The target was a DUF6950 domain-containing protein from Alphaproteobacteria: MSRADRLRVFLSRLEGKPVIWGRDDCSAAPALWWSEETGIPVRLPVYSSKEEADAIRNRMGGLSEAWQQIADQVGAVERFWTLQNPPEAGDVGIVRTRLYGEIGGICGAGGILIVRKDNGGWHPFGPIREYVKVFATP

The starting binder was a nanobody: ELQLVESGGGLVQAGGSLTVSCAASGRTESIFIMGWSRQAPGKERELVAVIFSNGDTNYADTVKGRFTISRDNAKNTLYLQMNSLKPEDTAMYYCAAELYDTRNRVYWGQGTQVTVSG

Backbone model:
Amino acid sequence: MSRADRLRVFLSRLEGKPVIWGRDDCSAAPALWWSEETGIPVRLPVYSSKEEADAIRNRMGGLSEAWQQIADQVGAVERFWTLQNPPEAGDVGIVRTRLYGEIGGICGAGGILIVRKDNGGWHPFGPIREYVKVFATP
Amino acid sequence: ELQLVESGGGLVQAGGSLTVSCAASGRTESIFIMGWSRQAPGKERELVAVIFSNGDTNYADTVKGRFTISRDNAKNTLYLQMNSLKPEDTAMYYCAAELYDTRNRVYWGQGTQVTVSG
């Protein structure tokens, strides 16, 4: 089974289900995917609501800083990207919005960022032209 | 060009309610995030609420439970329902939007004044 097939199965498994905060919400779902695809366990901060997730993110200095700490724990490495050579499908990406702040997702083909929806499913954003961080999924 | 036009501001008594609206036109299908910010006299502009194109929302702590952001995609109109208004909510309210493909650019409306008395 290809990575593309495994990603499709992962996305479809969460389709139509509201998030479980601390397990498969928008901040956690990319880490869940990375862990399943690599076989390397990832320890997330403990939280059970959107408000707790927001508080933890703020305490850690933002989503990219939180993800950097996780990446350091598990040995995940950043991937170089360009507009012509975007992140690989299955990588984990973080983008900055000026109005809100940072959001994370799973990279799709062609510069797409696949973001978990609170009320269930996934939404493709993009094409993304600028990332804060991209972590490779080996 | 994306254009944003606010309406619905006015004078309201403390404890009252008010809805402000923002009509969006132009490149509305490219909107990543929309939101409301406010600026009181002598203060910096502060974010009040945002809504992502996927429907997810976030609120400033000072308005949680009192304000509701929503979007009517058919009309390309953003709303902010403000309940239990306080004198501290008095400000110019600005509609804002950010597109997928624009770097470092936020589109702003002209603002609508909300004044809470009493």
């Amino acid at each position: 089974m290809s990575r593309a097939d495994r990603l499709r199965v992962f996305l479809s498994r969460l389709e139509g289900k509201p998030v479980i905060w601390g397990r498969d919400d928008c901040s956690a779902a990319p880490a869940l995917w990375w862990s399943e695809e690599t076989g390397i366990p990832v320890r997330l901060p403990v939280y059970s609501s959107k408000e707790e997730a927001d508080a933890i993110r703020n305490r850690m200095g933002g989503l990219s800083e939180a993800w950097q700490q996780i990446a350091d724990q598990v040995g995940a490495v950043e991937r170089f990207w360009t507009l012509q050579n975007p992140p690989e499908a299955g990588d984990v990406g973080i983008v900055r919005t000026r109005l809100y702040g940072e959001i994370g997702g799973i990279c799709g083909a062609g510069g797409i960022l696949i973001v978990r929806k609170d009320n269930g499913g996934w939404h493709p954003f993009g094409p993304i032209r600028e990332y804060v961080k991209v972590f490779a999924t080996p | 060009e994306l254009q944003l036009v606010e309406s619905g501001g006015g004078l309201v008594q403390a404890g009252g309610s008010l809805t402000v609206s923002c009509a969006a036109s132009g490149r509305t299908e490219s909107i990543f995030i929309m939101g409301w910010s406010r600026q009181a006299p002598g203060k910096e502009r502060e974010l009040v609420a945002v809504i992502f194109s996927n429907g997810d929302t976030n609120y400033a702590d000072t308005v949680k439970g009192r304000f509701t952001i929503s979007r009517d995609n058919a009309k390309n109109t953003l709303y902010l329902q403000m309940n239990s208004l306080k004198p501290e909510d008095t400000a110019m309210y600005y509609c804002a939007a950010e597109l997928y493909d624009t770097r470092n650019r936020v589109y702003w409306g002209q603002g609508t004044q909300v004044t809470v008395s009493g």

The site on the target combined a hydrophobic surface (Val95, Thr97, Ile103 and Phe125) with a loop bearing Arg98, Leu99 and Tyr100. Its charged residues also included Lys50, Glu51 and Asp54 on a helix, the stretch from Arg116 to Asp118, and Arg129. Residues are numbered sequentially along each chain, not by an antibody scheme. All structures and binding effects were computed, not measured. Each mutant was compared with the working design, the best sequence up to that point.

With Thr57→Gly in CDR2, the binder was predicted to bind just like the starting design. Position 57 hydrogen-bonded to target Lys50 through its backbone, and glycine kept that bond, which probably made the side chain dispensable. The mutation was not retained.

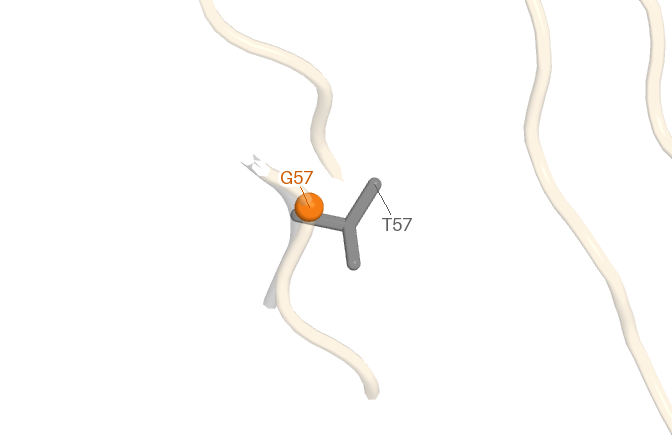
Thr57→Gly is shown with the old side chain gray and the new residue orange; target residues, blue in other close-ups, are too distant to appear. In every panel, a dashed line is a polar contact in that particular model; a bond that most other predictions lack is treated as absent in the text.

Following Arg103→Gly in CDR3, the modelled complex showed unchanged binding, and the starting design stood. The arginine had rested against target Glu130, but also near the like charge of target Arg129. Glycine made no steady contact, so the loss of an attraction and a repulsion may have balanced out.

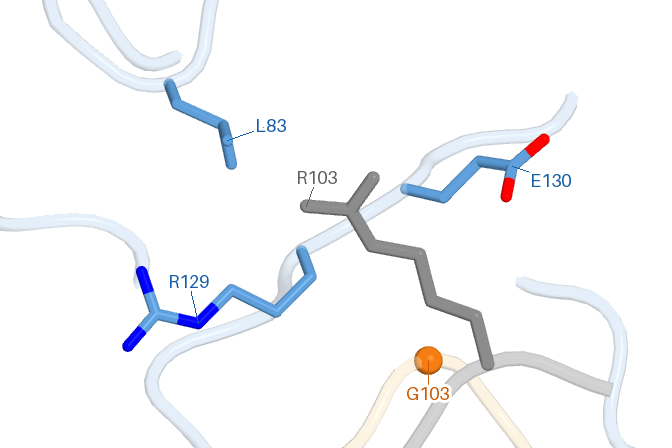
Arg103→Gly is shown with target Arg129 and Glu130.

Once Asp101→Lys was made in CDR3, the predicted grip on the target loosened, and the mutant was discarded. Aspartate had only grazed target Arg129, whereas lysine lay against target Pro127. A positive charge near that arginine may have cost more than the new packing supplied.

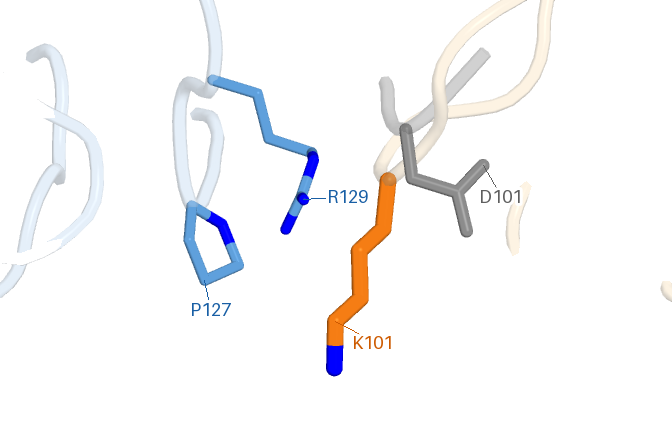
Asp101→Lys is shown with target Pro127 and Arg129.

With Ile33→Leu, Asn54→Gly, Asp56→Ser and Tyr100→Trp, predicted affinity fell. The tryptophan reached target His123 and Phe125, but binder position 54 gave up its packing on those residues and on target Lys117. Leucine exchanged target Tyr100 for Thr97, serine hydrogen-bonded to target Asp118, and binder Thr57 lost its bond to target Lys50. No single mutation could be blamed, and none was kept.

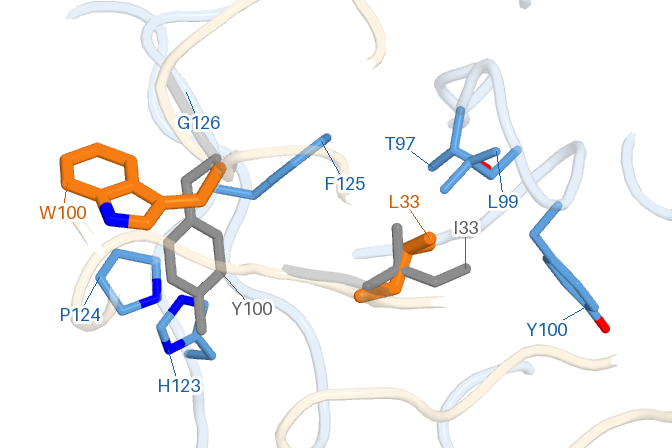
Tyr100→Trp and Ile33→Leu are shown with target Thr97, Leu99, His123 and Phe125, the old binder overlaid on the new pose.

Together, Tyr100→Phe, Asp101→Thr, Arg103→Leu and Arg105→Asn were expected to leave binding as it was. Phenylalanine added contact with target Phe125 and leucine found target Val95, while the threonine and asparagine hardly engaged. Binder Val50, however, lost contact with target Tyr100, perhaps offsetting the hydrophobic gains. The starting design again stood.

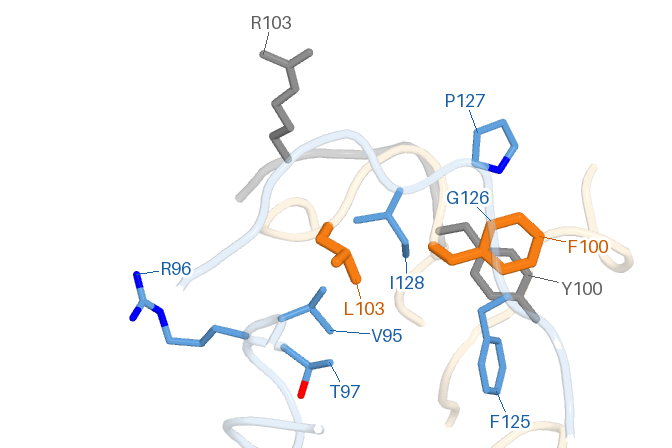
Tyr100→Phe and Arg103→Leu are shown with target Val95, Phe125 and Gly126.

Carrying Asp56→Asn in CDR2, the binder was predicted to bind more tightly. Aspartate had hydrogen-bonded to the backbone of target Asp118, placing its own negative charge beside another. Asparagine kept that bond and added one to the backbone of target Arg116. An amide is about the size of a carboxylate but is neutral and can donate hydrogen bonds, which probably explained the gain. This mutant became the working design.

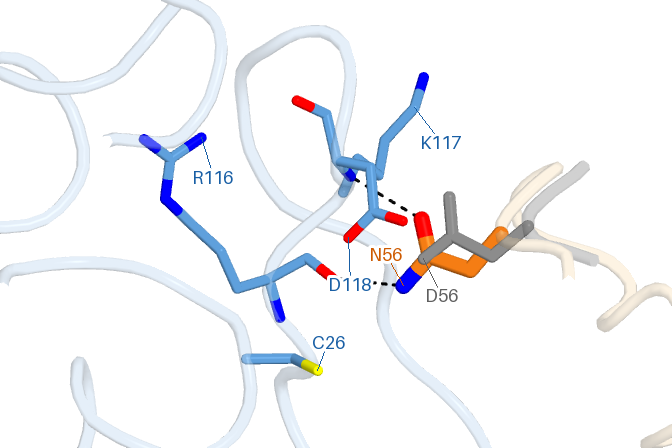
Asp56→Asn is shown with target Arg116, Lys117 and Asp118.

Following Phe32→Pro, Asn56→Asp, Asn58→Ser and Tyr100→Trp, the complex showed impaired binding in the prediction. In CDR1, Phe32 had covered target Val95, Thr97, Ile103 and Phe125, whereas proline made no steady contact. Binder position 56 lost its bonds to the target backbone, and position 58 its bond to target Lys50. The tryptophan spread over much of the hydrophobic surface, apparently without making up for these losses, and the mutant was dropped.

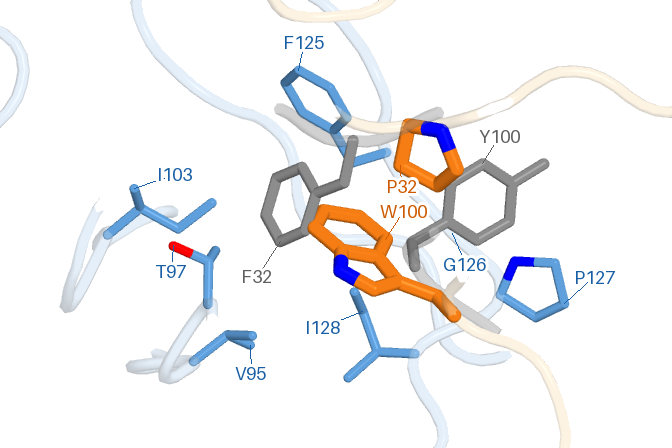
Tyr100→Trp and Phe32→Pro are shown with target Val95, Thr97, Ile103 and Phe125.

Once Phe32→Ile and Val106→Tyr were made, the binder was expected to grip about as tightly as the working design, which stayed in place. Isoleucine touched only target Phe125, and tyrosine lay against target Arg98 and Leu99 as valine had. New contacts elsewhere, including a salt bridge from binder Lys64 to target Glu51, may have compensated for the missing ring.

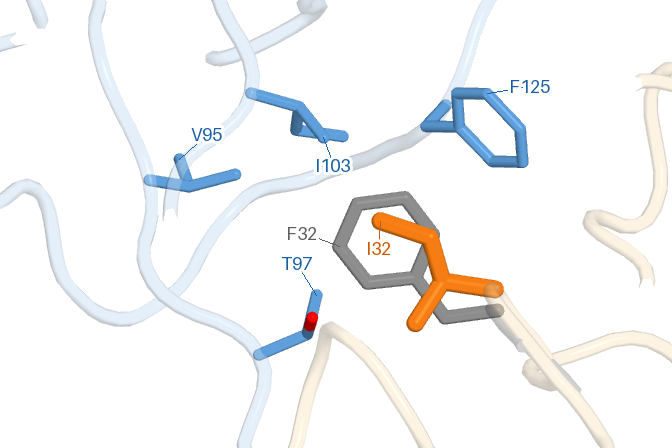
Phe32→Ile is shown with target Val95, Thr97, Ile103 and Phe125.

With Tyr100→Trp and Arg103→Gly, computed affinity rose, and both mutations entered the working design. Tryptophan preserved the tyrosine's hydrogen bond to the backbone of target Gly126 and traded packing on target Pro127 for the aromatic Phe125. Glycine replaced an arginine that by then only brushed the target. Since Arg103→Gly alone had been neutral, the larger ring was the likelier cause, although that earlier test used a different background.

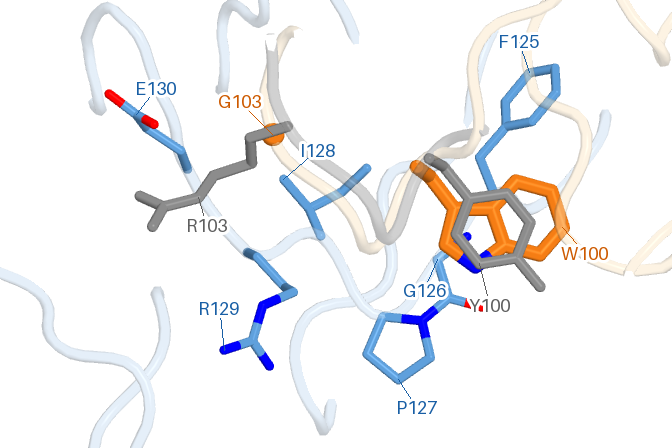
Tyr100→Trp and Arg103→Gly are shown with target Phe125, Gly126, Pro127 and Arg129.

Asn58→Ser in CDR2 was expected to weaken binding and was set aside. Both side chains rested on target Tyr100, and binder Val106 even regained contact with target Leu99. The contacts did not explain the result.

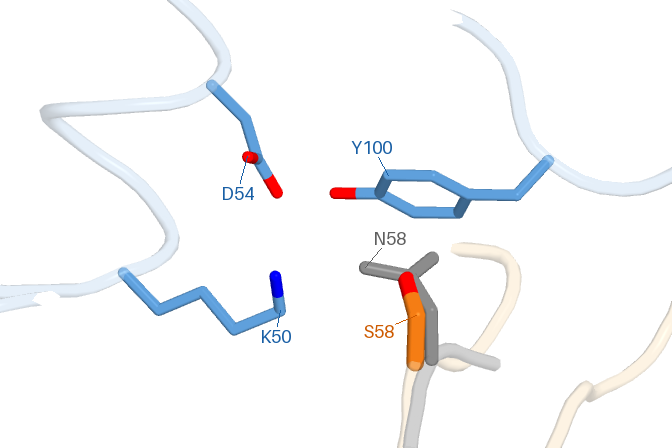
Asn58→Ser is shown with target Lys50, Asp54 and Tyr100.

Bearing Phe32→Arg and Val50→Trp, the binder was predicted to bind far more loosely, and the pair was rejected. The mutant could not be placed reliably on the target, so only the old contacts offered clues. Arginine may have brought charge onto the hydrophobic surface, and tryptophan may have been too bulky where valine had met target Leu99 and Tyr100.

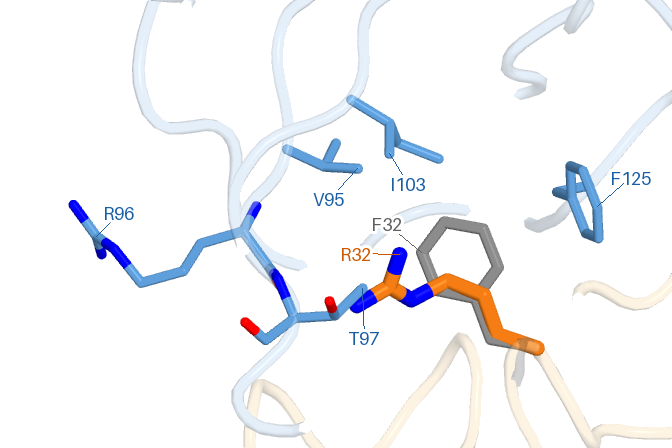
Phe32→Arg is overlaid on the earlier pose, with target Val95, Thr97, Ile103 and Phe125.

Following Asn56→Asp alone, the modelled complex showed greatly impaired binding, so asparagine stayed. The reversal returned a negative charge to the vicinity of target Asp118. Binder residues 54 and 56 lost their hydrogen bonds to the backbone of target Arg116, and binder Trp100 lost its bond to target Gly126. Tested in both directions, this exchange suggested that charge repulsion at position 56 was costly.

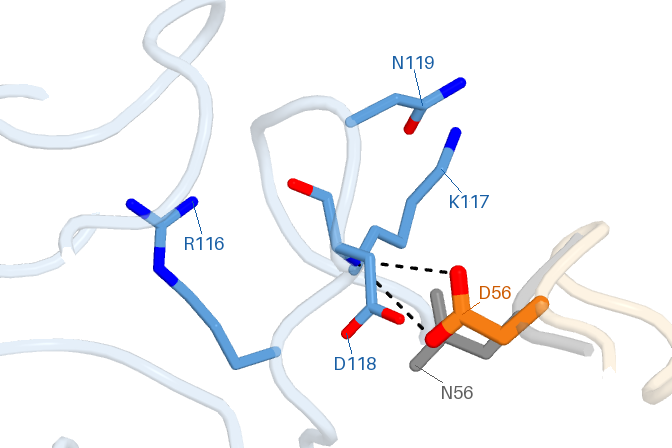
Asn56→Asp is shown with target Arg116, Lys117 and Asp118.

Once Phe32→Ile, Met34→Trp, Glu98→Arg and Thr102→Tyr were made, the predicted grip was far looser, with no dependable binding geometry. Binder Glu98 had hydrogen-bonded to the backbone of target Arg98 and Leu99, while binder Met34 and Thr102 had been marginal contacts. Arginine could have broken those bonds and repelled target Arg98, or the bulky tryptophan could have disturbed the nanobody's fold. The causes could not be separated, and the set was discarded.

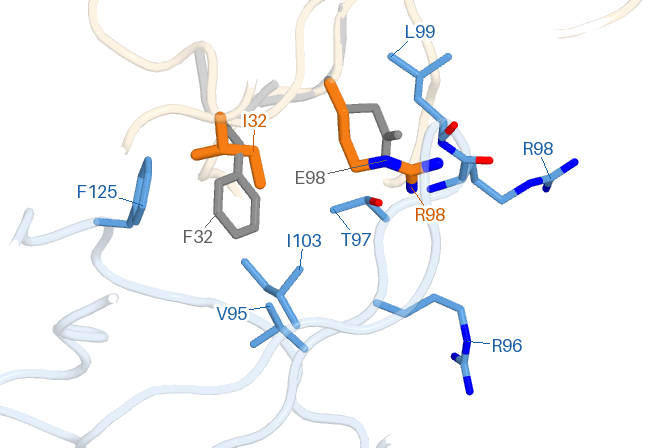
Glu98→Arg and Phe32→Ile are overlaid on the earlier pose, with target Thr97, Arg98, Leu99 and Phe125.

With Asn54→Gly in CDR2, predicted affinity stayed about where it was, and the working design was unchanged. Asparagine had bonded to the backbone of target Arg116 and lain against target Lys117, His123 and Phe125, which glycine scarcely reached. Despite looking well connected, the side chain seemed to contribute little, perhaps because burying an amide costs it favorable interactions with water.

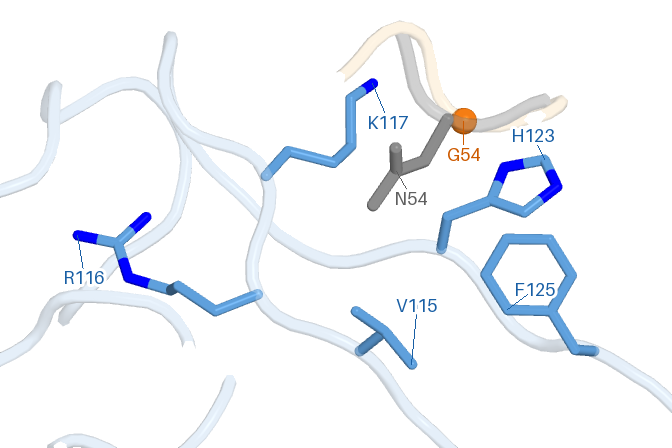
Asn54→Gly is shown with target Arg116, Lys117, His123 and Phe125.

The combination of Phe32→Gln, Phe52→Val, Asn54→Ala and Asp101→Tyr was expected to weaken binding greatly and was not kept. Glutamine held only target Phe125, valine no longer reached target Ile103, and alanine lost the bond to target Arg116. Tyrosine gave up the backbone hydrogen bond from position 101 to target Arg129. Removing both phenylalanines plausibly left the hydrophobic surface poorly covered, though the lost bonds may also have mattered.

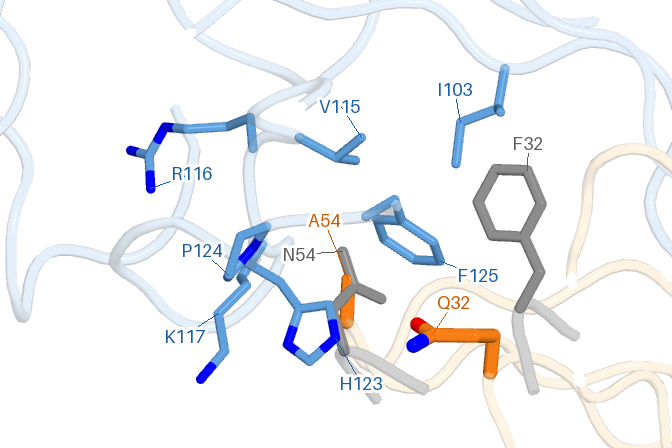
Asn54→Ala and Phe32→Gln are shown with target Ile103, Arg116, His123 and Phe125.

Given Phe32→Tyr, Phe52→Tyr, Asn58→Glu and Ala97→Gly, the binder was predicted to bind far more loosely, and the working design stood. Binder position 32 lost target Val95 and Ile103, and position 52 shifted from target Tyr100 to Phe125, perhaps because hydroxyl groups suited this nonpolar surface poorly. The new glutamate formed a salt bridge with target Lys50 but sat near the like charge of target Asp54. Next to the new glycine, binder Glu98 lost its packing on target Leu99. Any of these changes could have contributed.

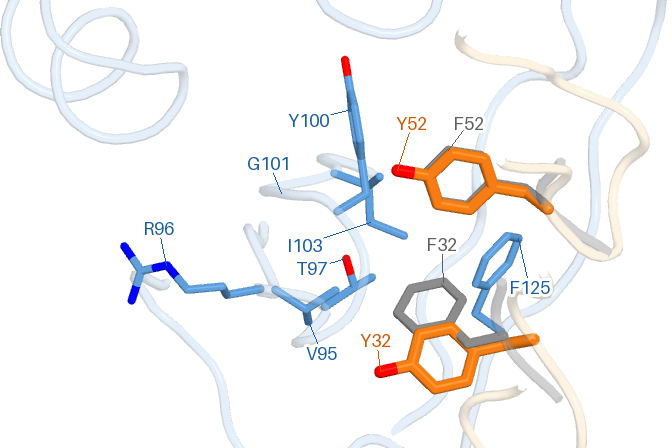
Phe32→Tyr and Phe52→Tyr are shown with target Val95, Tyr100, Ile103 and Phe125.

Following Phe32→Val, Asn54→Gly, Asn58→Ser and Arg105→Thr, the modelled complex showed improved binding, and all four mutations were adopted. Their own contacts did not explain the gain: valine touched only target Phe125, glycine made little contact, serine stayed on target Tyr100, and threonine had no steady partner. Elsewhere, binder Phe52 reached target Phe125, binder Ser53 hydrogen-bonded to target His123, and binder Lys64 formed a salt bridge with target Asp54, although binder Trp100 lost its bond to target Gly126. The smaller side chains may have let the nanobody settle differently. Context evidently mattered, since in isolation Asn54→Gly had been neutral and Asn58→Ser unfavorable.

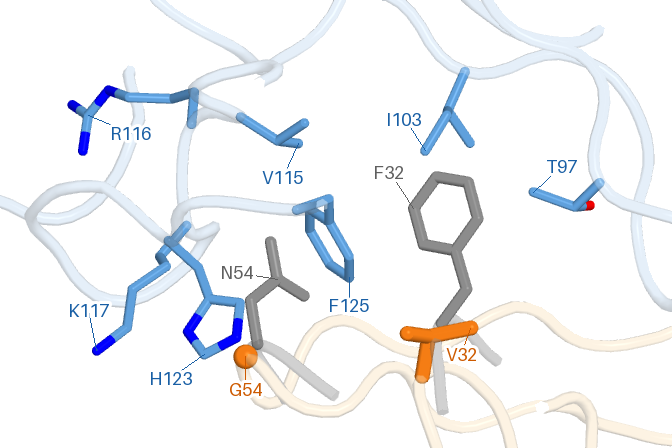
Asn54→Gly and Phe32→Val are shown with target Ile103, Lys117, His123 and Phe125.

This mutant was the best design overall, predicted to bind far better than the starting nanobody: ELQLVESGGGLVQAGGSLTVSCAASGRTESIVIMGWSRQAPGKERELVAVIFSGGNTSYADTVKGRFTISRDNAKNTLYLQMNSLKPEDTAMYYCAAELWDTGNTVYWGQGTQVTVSG

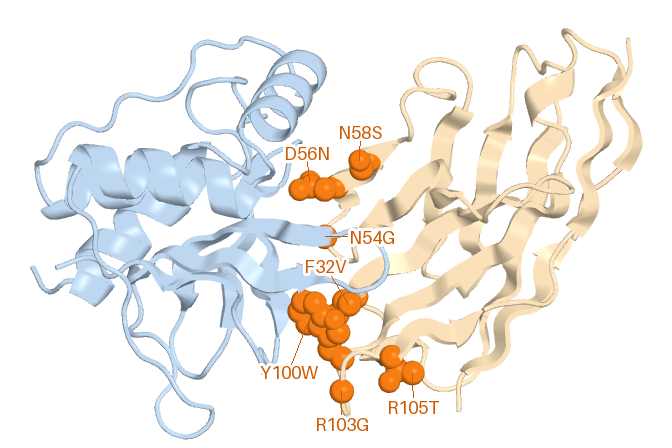
The final complex is shown with the target pale blue, the binder pale orange, and side chains that differ from the start as orange spheres.

The final design carried Phe32→Val, Asn54→Gly, Asp56→Asn, Asn58→Ser, Tyr100→Trp, Arg103→Gly and Arg105→Thr. Most clearly, the predictions favored a neutral amide at binder position 56, able to bond to the backbone of target Arg116 and Asp118. They also favored designs with nonpolar cover around target Phe125, supplied by aromatic Phe52 and Trp100 and a hydrophobic residue at binder position 32 that could be as small as valine. Binder Glu98 held the backbone of target Arg98 and Leu99, while binder Ile33, Val50, Ala96, Val106 and Trp108 packed around that loop, though none of these was tested alone. Binder Ser53 and Lys64 added polar contacts, and small residues at positions 54 and 58 were favored only in combination.

Above all, the predictions disfavored aspartate at binder position 56, and they also went against lysine at 101, near target Arg129. More tentatively, because the evidence came from combined mutations, they argued against proline or a polar or charged residue at binder position 32, tryptophan at 34 or 50, replacing Phe52, and reversing the charge of Glu98.